User: The target is the small subunit of assimilatory nitrite reductase (NAD(P)H) from Pseudomonadota.

Target sequence: MSNLATDYPAETTPAHHEDWLPIGHLDDIPRQGARVVARPEGDDIAIFRTADDALFAIGNRCPHQGGPLDQGLVHGHRVTCPLHGWRIQLEQGEAVAPDQGCVPRFPIRRDDRGNLYVRLTPVDAVKDAPET

Starting nanobody, numbered sequentially: QVQLVESGGGLVQAGGSLKVSCAASGRTIRYYTVAWFRQAPGKEREFVSGISRGGSTDYADSVKGRFTISRDNTKNTVSLQMDSLKPEDTAVYYCAAVLLSLSSLRPEDRWVYWGQGTQVTVSS

Computed backbone of the complex, before any changes:
Amino acid sequence: MSNLATDYPAETTPAHHEDWLPIGHLDDIPRQGARVVARPEGDDIAIFRTADDALFAIGNRCPHQGGPLDQGLVHGHRVTCPLHGWRIQLEQGEAVAPDQGCVPRFPIRRDDRGNLYVRLTPVDAVKDAPET
Amino acid sequence: QVQLVESGGGLVQAGGSLKVSCAASGRTIRYYTVAWFRQAPGKEREFVSGISRGGSTDYADSVKGRFTISRDNTKNTVSLQMDSLKPEDTAVYYCAAVLLSLSSLRPEDRWVYWGQGTQVTVSS
């Protein structure tokens, strides 16, 4: 037994320590649907696939009263929460007027083979970074 | 990134029992959907059993009632208890894992992480 099996960090370039987490494949997510990824802390992340194959990763708890967004109806780039019908705009993670509130957003990408990757640190740590 | 290592394979007589285990390192296995696959010589790799992160299980028809999949998040393992073994169960057994939740189990090419396999041989 050699330690070569445990030296994986030394084999990655520093530029690729971006904490992209492999989560699965595009075909695992139905169009106009979602699947979830658990986090060590915080709510699950819902990964949405729209009819036009856009991908969005947002916190899975509706800002209203915590409804599971992954079970909501997806139309266009919005999801309708199953509890009280709040609509969340997937690109911004924000409730559509007249509703209010937001969910965290997470970086997501796919490669040429359809493999999916997410980062567990939200992209919008400061809501509406100053629109100065 | 999770790394998976299978253990517990060996030689057993038909009608006997064996437990194979899949140990994870690098990340905790509790967040993963995990499955066992097996491959006999000259055959395609086939699904054996799977367990979701929430504990829901599924089994291939050929092993239902004889095999039991379980997870132990404290030991960071997923195990397959194999009872009433038959010569047809002879194969290399692999564990595989994926983070994304699945509504149903997927063909082998949709699993992200794979172990190296452990040999199970059932003598008649």

Reply: All structures and binding outcomes here are computational predictions, not measurements.

User: Gain, loss or no change from R53P+L100G?

Reply: A large predicted loss. In the starting binder, CDR2's Arg53 forms a salt bridge with target Asp44, while CDR3's Leu100 nestles against target Ile23, Ile29 and Ile47. The candidate cannot be placed reliably. Losing either the charge pair or the hydrophobic packing could explain that.

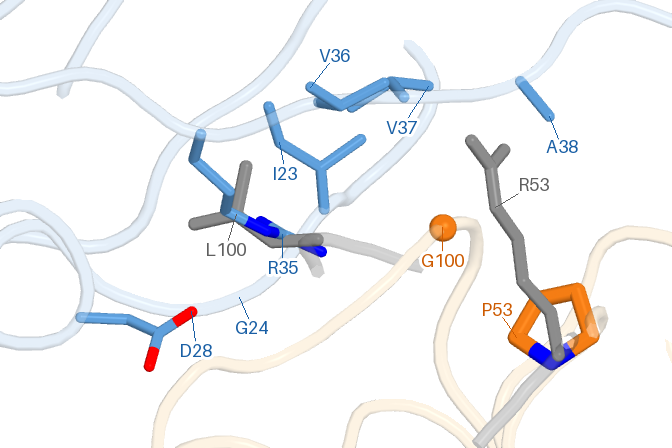
R53P+L100G near target Ile23, Arg35 and Ala38, with old side chains gray, new ones orange and target residues blue. Each close-up shows one of several predicted models, with close polar atoms joined by dashes; the discussion ignores those that don't recur across predictions.

User: Does S101Y+R110K reduce binding?

Reply: Yes, predicted binding falls. In CDR3, Ser101 hydrogen-bonds to the backbone of target Val36, and Arg110 pairs with target Asp27. No dependable pose emerges with tyrosine and lysine, and neither swap can be singled out.

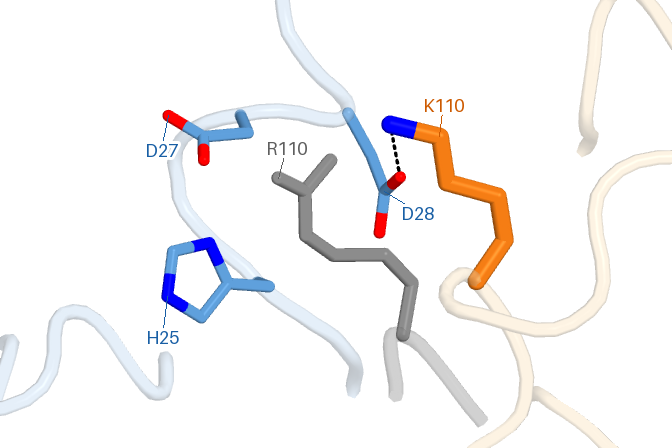
R110K beside target His25, Asp27 and Asp28.

User: Does R106F represent an improvement?

Reply: No; modelled binding is neither better nor worse. Neither side chain makes a lasting target contact from this CDR3 position, and the starting design remains the reference.

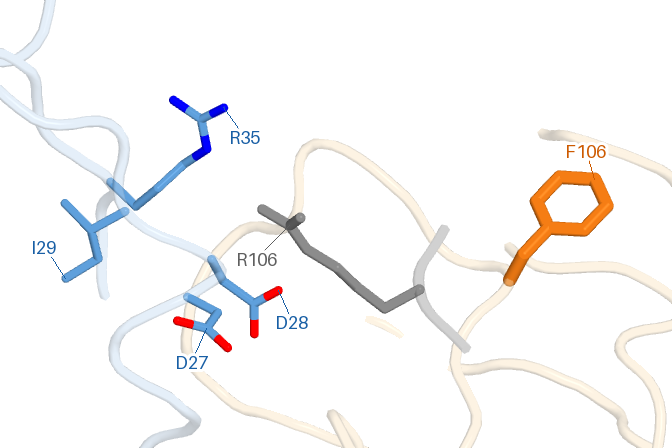
R106F with target Asp27, Asp28, Ile29 and Arg35.

User: Does S103P push affinity up or down?

Reply: Up, by prediction. CDR3's Ser103 hydrogen-bonds to target Arg35, whereas proline rests against both that residue and target Asp28. The packing, perhaps with a stiffer loop, seems to outweigh the hydrogen bond. This candidate becomes the reference.

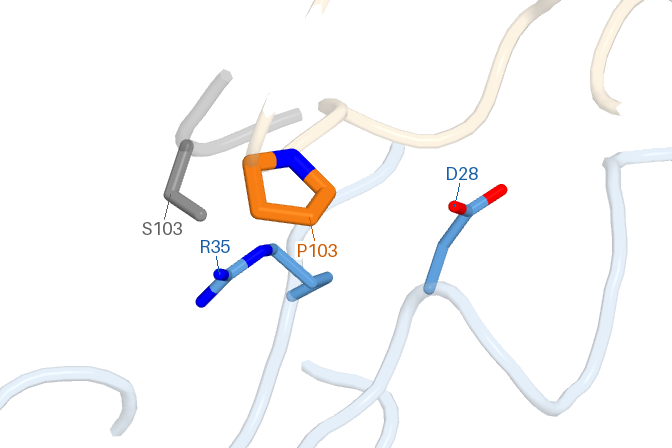
S103P beside target Asp28 and Arg35.

User: Does V112S improve binding?

Reply: No, it makes predicted binding worse. CDR3's Val112 lies against target Pro22. Serine instead hydrogen-bonds to the backbone of target Gly24, while binder Tyr113 picks up Pro22 and binder Pro103 loses target Asp28. The polar bond appears a poor trade for valine's nonpolar contact.

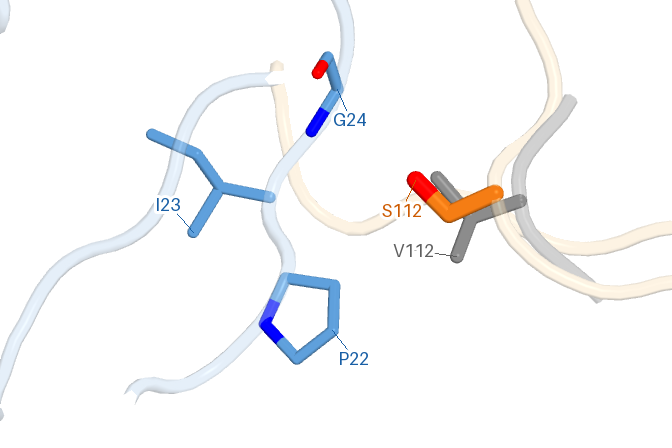
V112S beside target Pro22, Ile23 and Gly24.

User: Would S101R+R110Q bind any differently from the reference?

Reply: Yes, much more weakly in the prediction, with no reliable pose. Arginine may be too bulky where binder Ser101 meets the backbone of target Val36, and glutamine cannot keep binder Arg110's salt bridge, now with target Asp28. Either could be responsible.

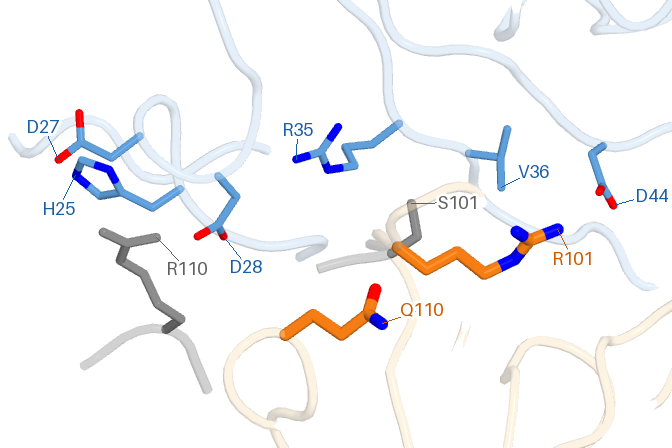
S101R+R110Q with target Asp27, Asp28, Arg35 and Val36.

User: Gain, loss or no change from Y31K+R110K?

Reply: A large computed loss. CDR1's Tyr31 covers target Ala38, Arg39 and Pro40, where lysine would bring like charges together. Lysine at binder position 110 keeps the charge but may pair less well with target Asp28. Without a trustworthy pose, both explanations are tentative.

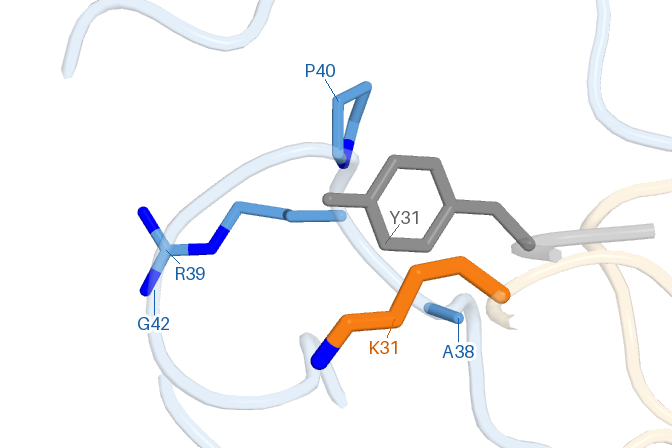
Y31K beside target Ala38, Arg39 and Pro40.

User: Does Y31L reduce binding?

Reply: No, it greatly increases predicted binding. Leucine keeps target Ala38 and Pro40 but leaves Arg39. Binder Arg30 gains a hydrogen bond to Pro40's backbone and binder Ser101 settles against target Val36, though binder Pro103 loses target Asp28. The smaller hydrophobic side chain may let CDR1 seat better. This is the new reference.

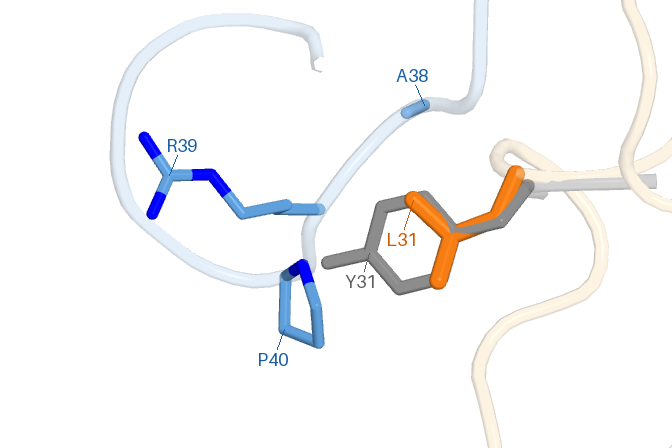
Y31L beside target Ala38, Arg39 and Pro40.

User: Does S104T+E108P represent an improvement?

Reply: Yes, a predicted improvement, and both swaps carry forward. Neither CDR3 position touches the target consistently before or after, so direct contacts do not explain it. A change in loop shape is one possibility.

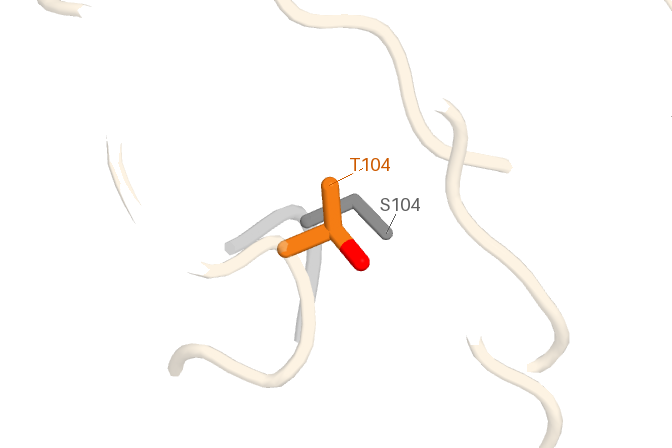
S104T, with no target residue close enough to draw.

User: Does L102G push affinity up or down?

Reply: Neither direction, the predictions suggest. CDR3's Leu102 leans on target Asp28, while glycine only grazes target Arg35. Binder Leu105 takes up Asp28 and binder Leu100 reaches Arg35, although binder Arg106 loses a salt bridge to Asp28. These shifts may cancel, and the reference stays.

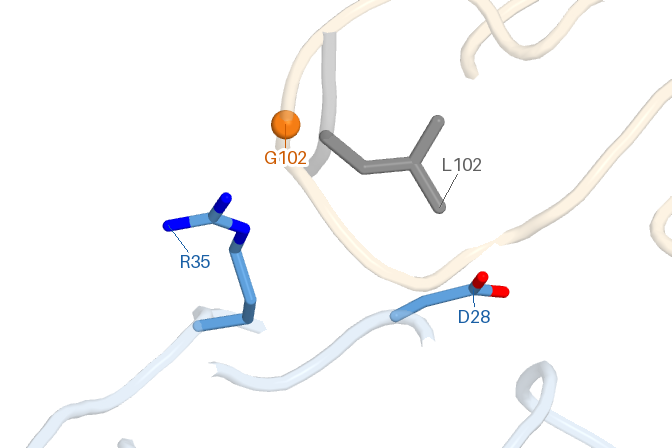
L102G beside target Asp28 and Arg35.

User: Does L99Y improve binding?

Reply: No, it makes modelled binding far worse. CDR3's Leu99 sits against target Leu21 and Ile23. Tyrosine keeps both, adds target Val37 and hydrogen-bonds to the backbone of target Ala38. However, binder Leu100 trades target Ile29 for Asp28 and Val37, suggesting that the ring dislodges its neighbor.

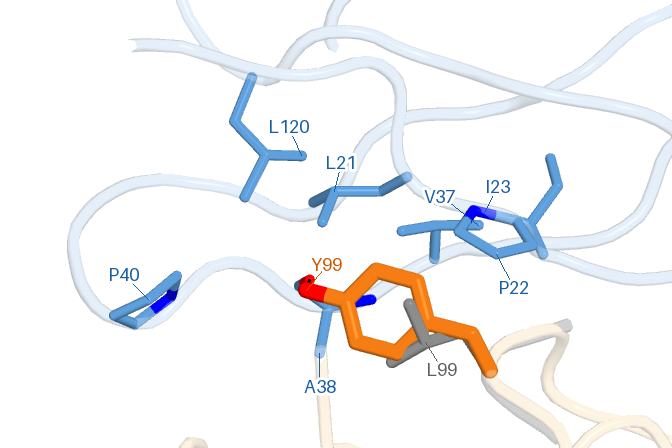
L99Y among target Leu21, Ile23, Val37 and Ala38.

User: Would L31Y bind any differently from the reference?

Reply: Yes, it is expected to bind far more weakly. Restoring tyrosine regains target Arg39, but binder Arg30 loses its bond to target Pro40, and binder Leu100 loses target Ile29. This supports the idea that leucine lets the surrounding residues fit better.

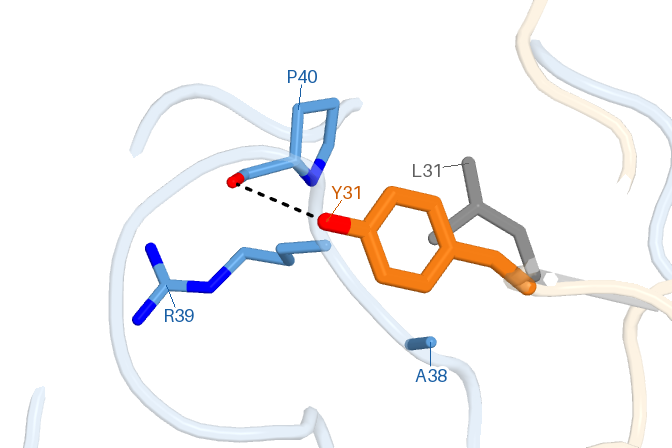
L31Y beside target Ala38, Arg39 and Pro40.

User: Gain, loss or no change from L100D?

Reply: A large predicted loss, leaving no convincing pose. Binder Leu100 pairs its backbone with target Ile23 and fits against Ile23, Gly24 and Ile29. Aspartate would put a charge on that nonpolar patch, near the target's acidic Asp28, which is probably costly.

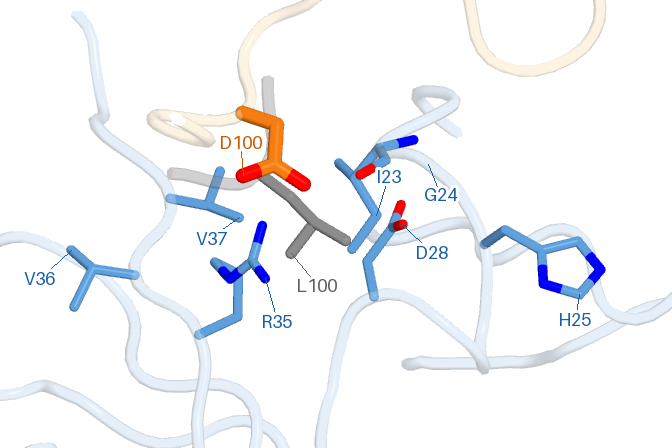
L100D among target Ile23, Gly24 and Asp28.

User: Does L99W reduce binding?

Reply: Yes, computed binding drops sharply. Tryptophan keeps leucine's partners and adds target Val37, Leu120 and a bond to Ala38's backbone. Yet binder Leu100 again leaves target Ile29, and binder Ser101 loses its side-chain bond to target Val36. As with tyrosine, extra contacts seem not to repay disturbing the neighbors.

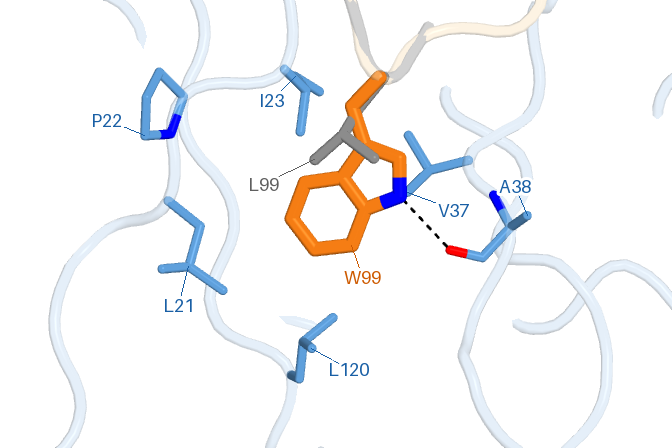
L99W among target Leu21, Ile23, Val37 and Leu120.

User: Does L31F+V98L represent an improvement?

Reply: No, a large predicted regression. Binder Phe31 reaches target Arg39 as tyrosine does, while CDR3's position 98 only brushes the target with either side chain. The binder loses Arg30's bond to target Pro40, Ser101's side-chain bond to target Val36 and Leu100's contact with target Ile29. The resemblance to L31Y casts suspicion on the ring, but V98L may contribute.

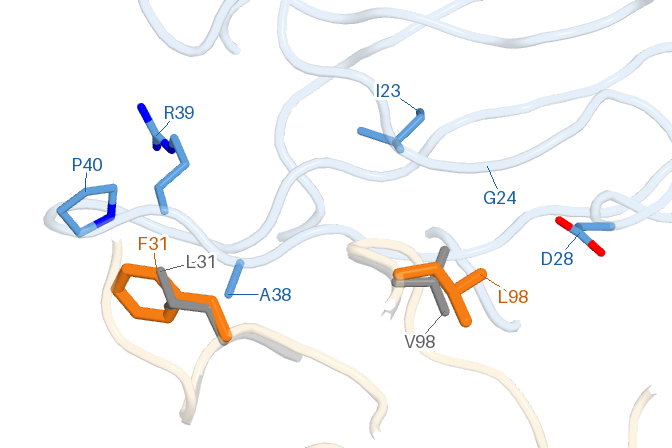
L31F+V98L with target Ile23, Gly24, Arg39 and Pro40.

User: Does V112H push affinity up or down?

Reply: Far down, by prediction. Histidine keeps valine's contact with target Pro22, adds target Gly24 and Asn115, and hydrogen-bonds to Gly24's backbone. These contacts do not explain the drop, though both polar replacements here fare worse than valine.

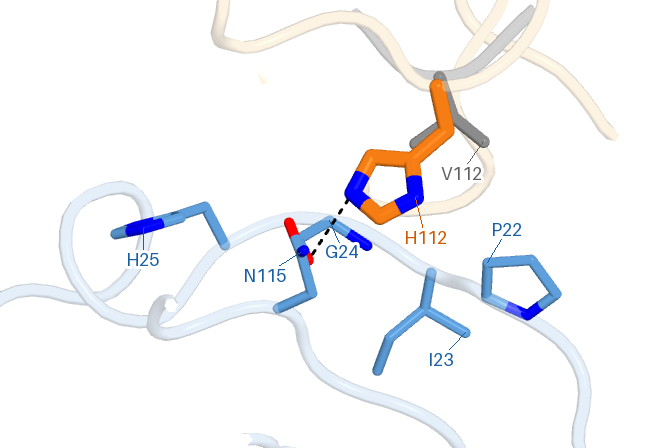
V112H beside target Pro22, Gly24 and Asn115.

User: Does Y32F+P107R improve binding?

Reply: Yes, predicted binding improves, making this the reference. Neither CDR1's position 32 nor CDR3's position 107 holds a target contact before or after. Binder Leu100 gains target Arg35, while binder Ser101 loses its packing against target Val36 and binder Arg106 its salt bridge to target Asp28. The benefit seems indirect and cannot be assigned to either swap.

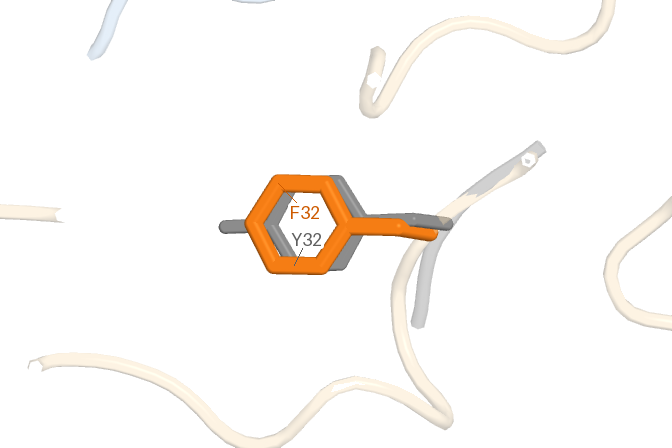
Y32F, with no target residue near enough to show.

User: Which design is best overall?

Reply: The one carrying Y31L+Y32F+S103P+S104T+P107R+E108P, which has a confidently modelled interface and is predicted to bind far better than the start.

Its sequence: QVQLVESGGGLVQAGGSLKVSCAASGRTIRLFTVAWFRQAPGKEREFVSGISRGGSTDYADSVKGRFTISRDNTKNTVSLQMDSLKPEDTAVYYCAAVLLSLPTLRRPDRWVYWGQGTQVTVSS

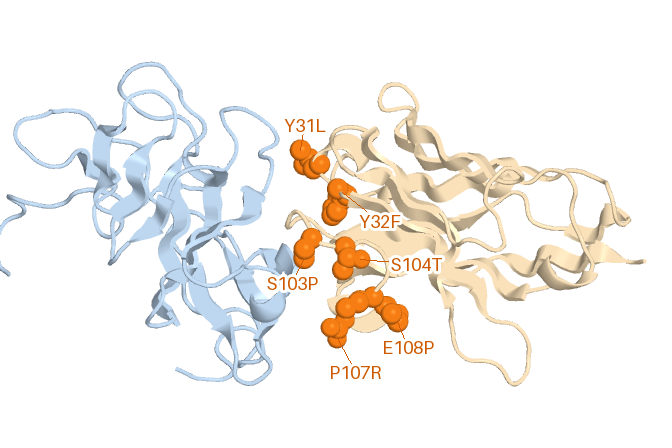
The whole final complex, with the target pale blue, the binder pale orange and side chains that differ from the start as orange spheres.

User: What does this target want from a binder?

Reply: The predictions favor a CDR3 with leucines at 99 and 100, covering target Leu21, Ile23 and Ile29, and backbone hydrogen bonds from binder Leu100 and Ser101 to target Ile23 and Val36. Around that core, they favor compact nonpolar side chains: Leu31 on target Ala38 and Pro40, Pro103 on target Asp28 and Arg35, and Val112 on target Pro22.

Binder Arg53 pairs with target Asp44, and binder Arg110 with target Asp27 and Asp28. Both look worth keeping, as does the small Ser101, although these three change only in double swaps. Loop positions without direct contacts also offer predicted gains.

The predictions argue against aromatic rings at binder positions 31 and 99, a negative charge at 100 and polar side chains at 112. Added contacts appear to be worth little when they unsettle the fit around Leu100 and Ser101.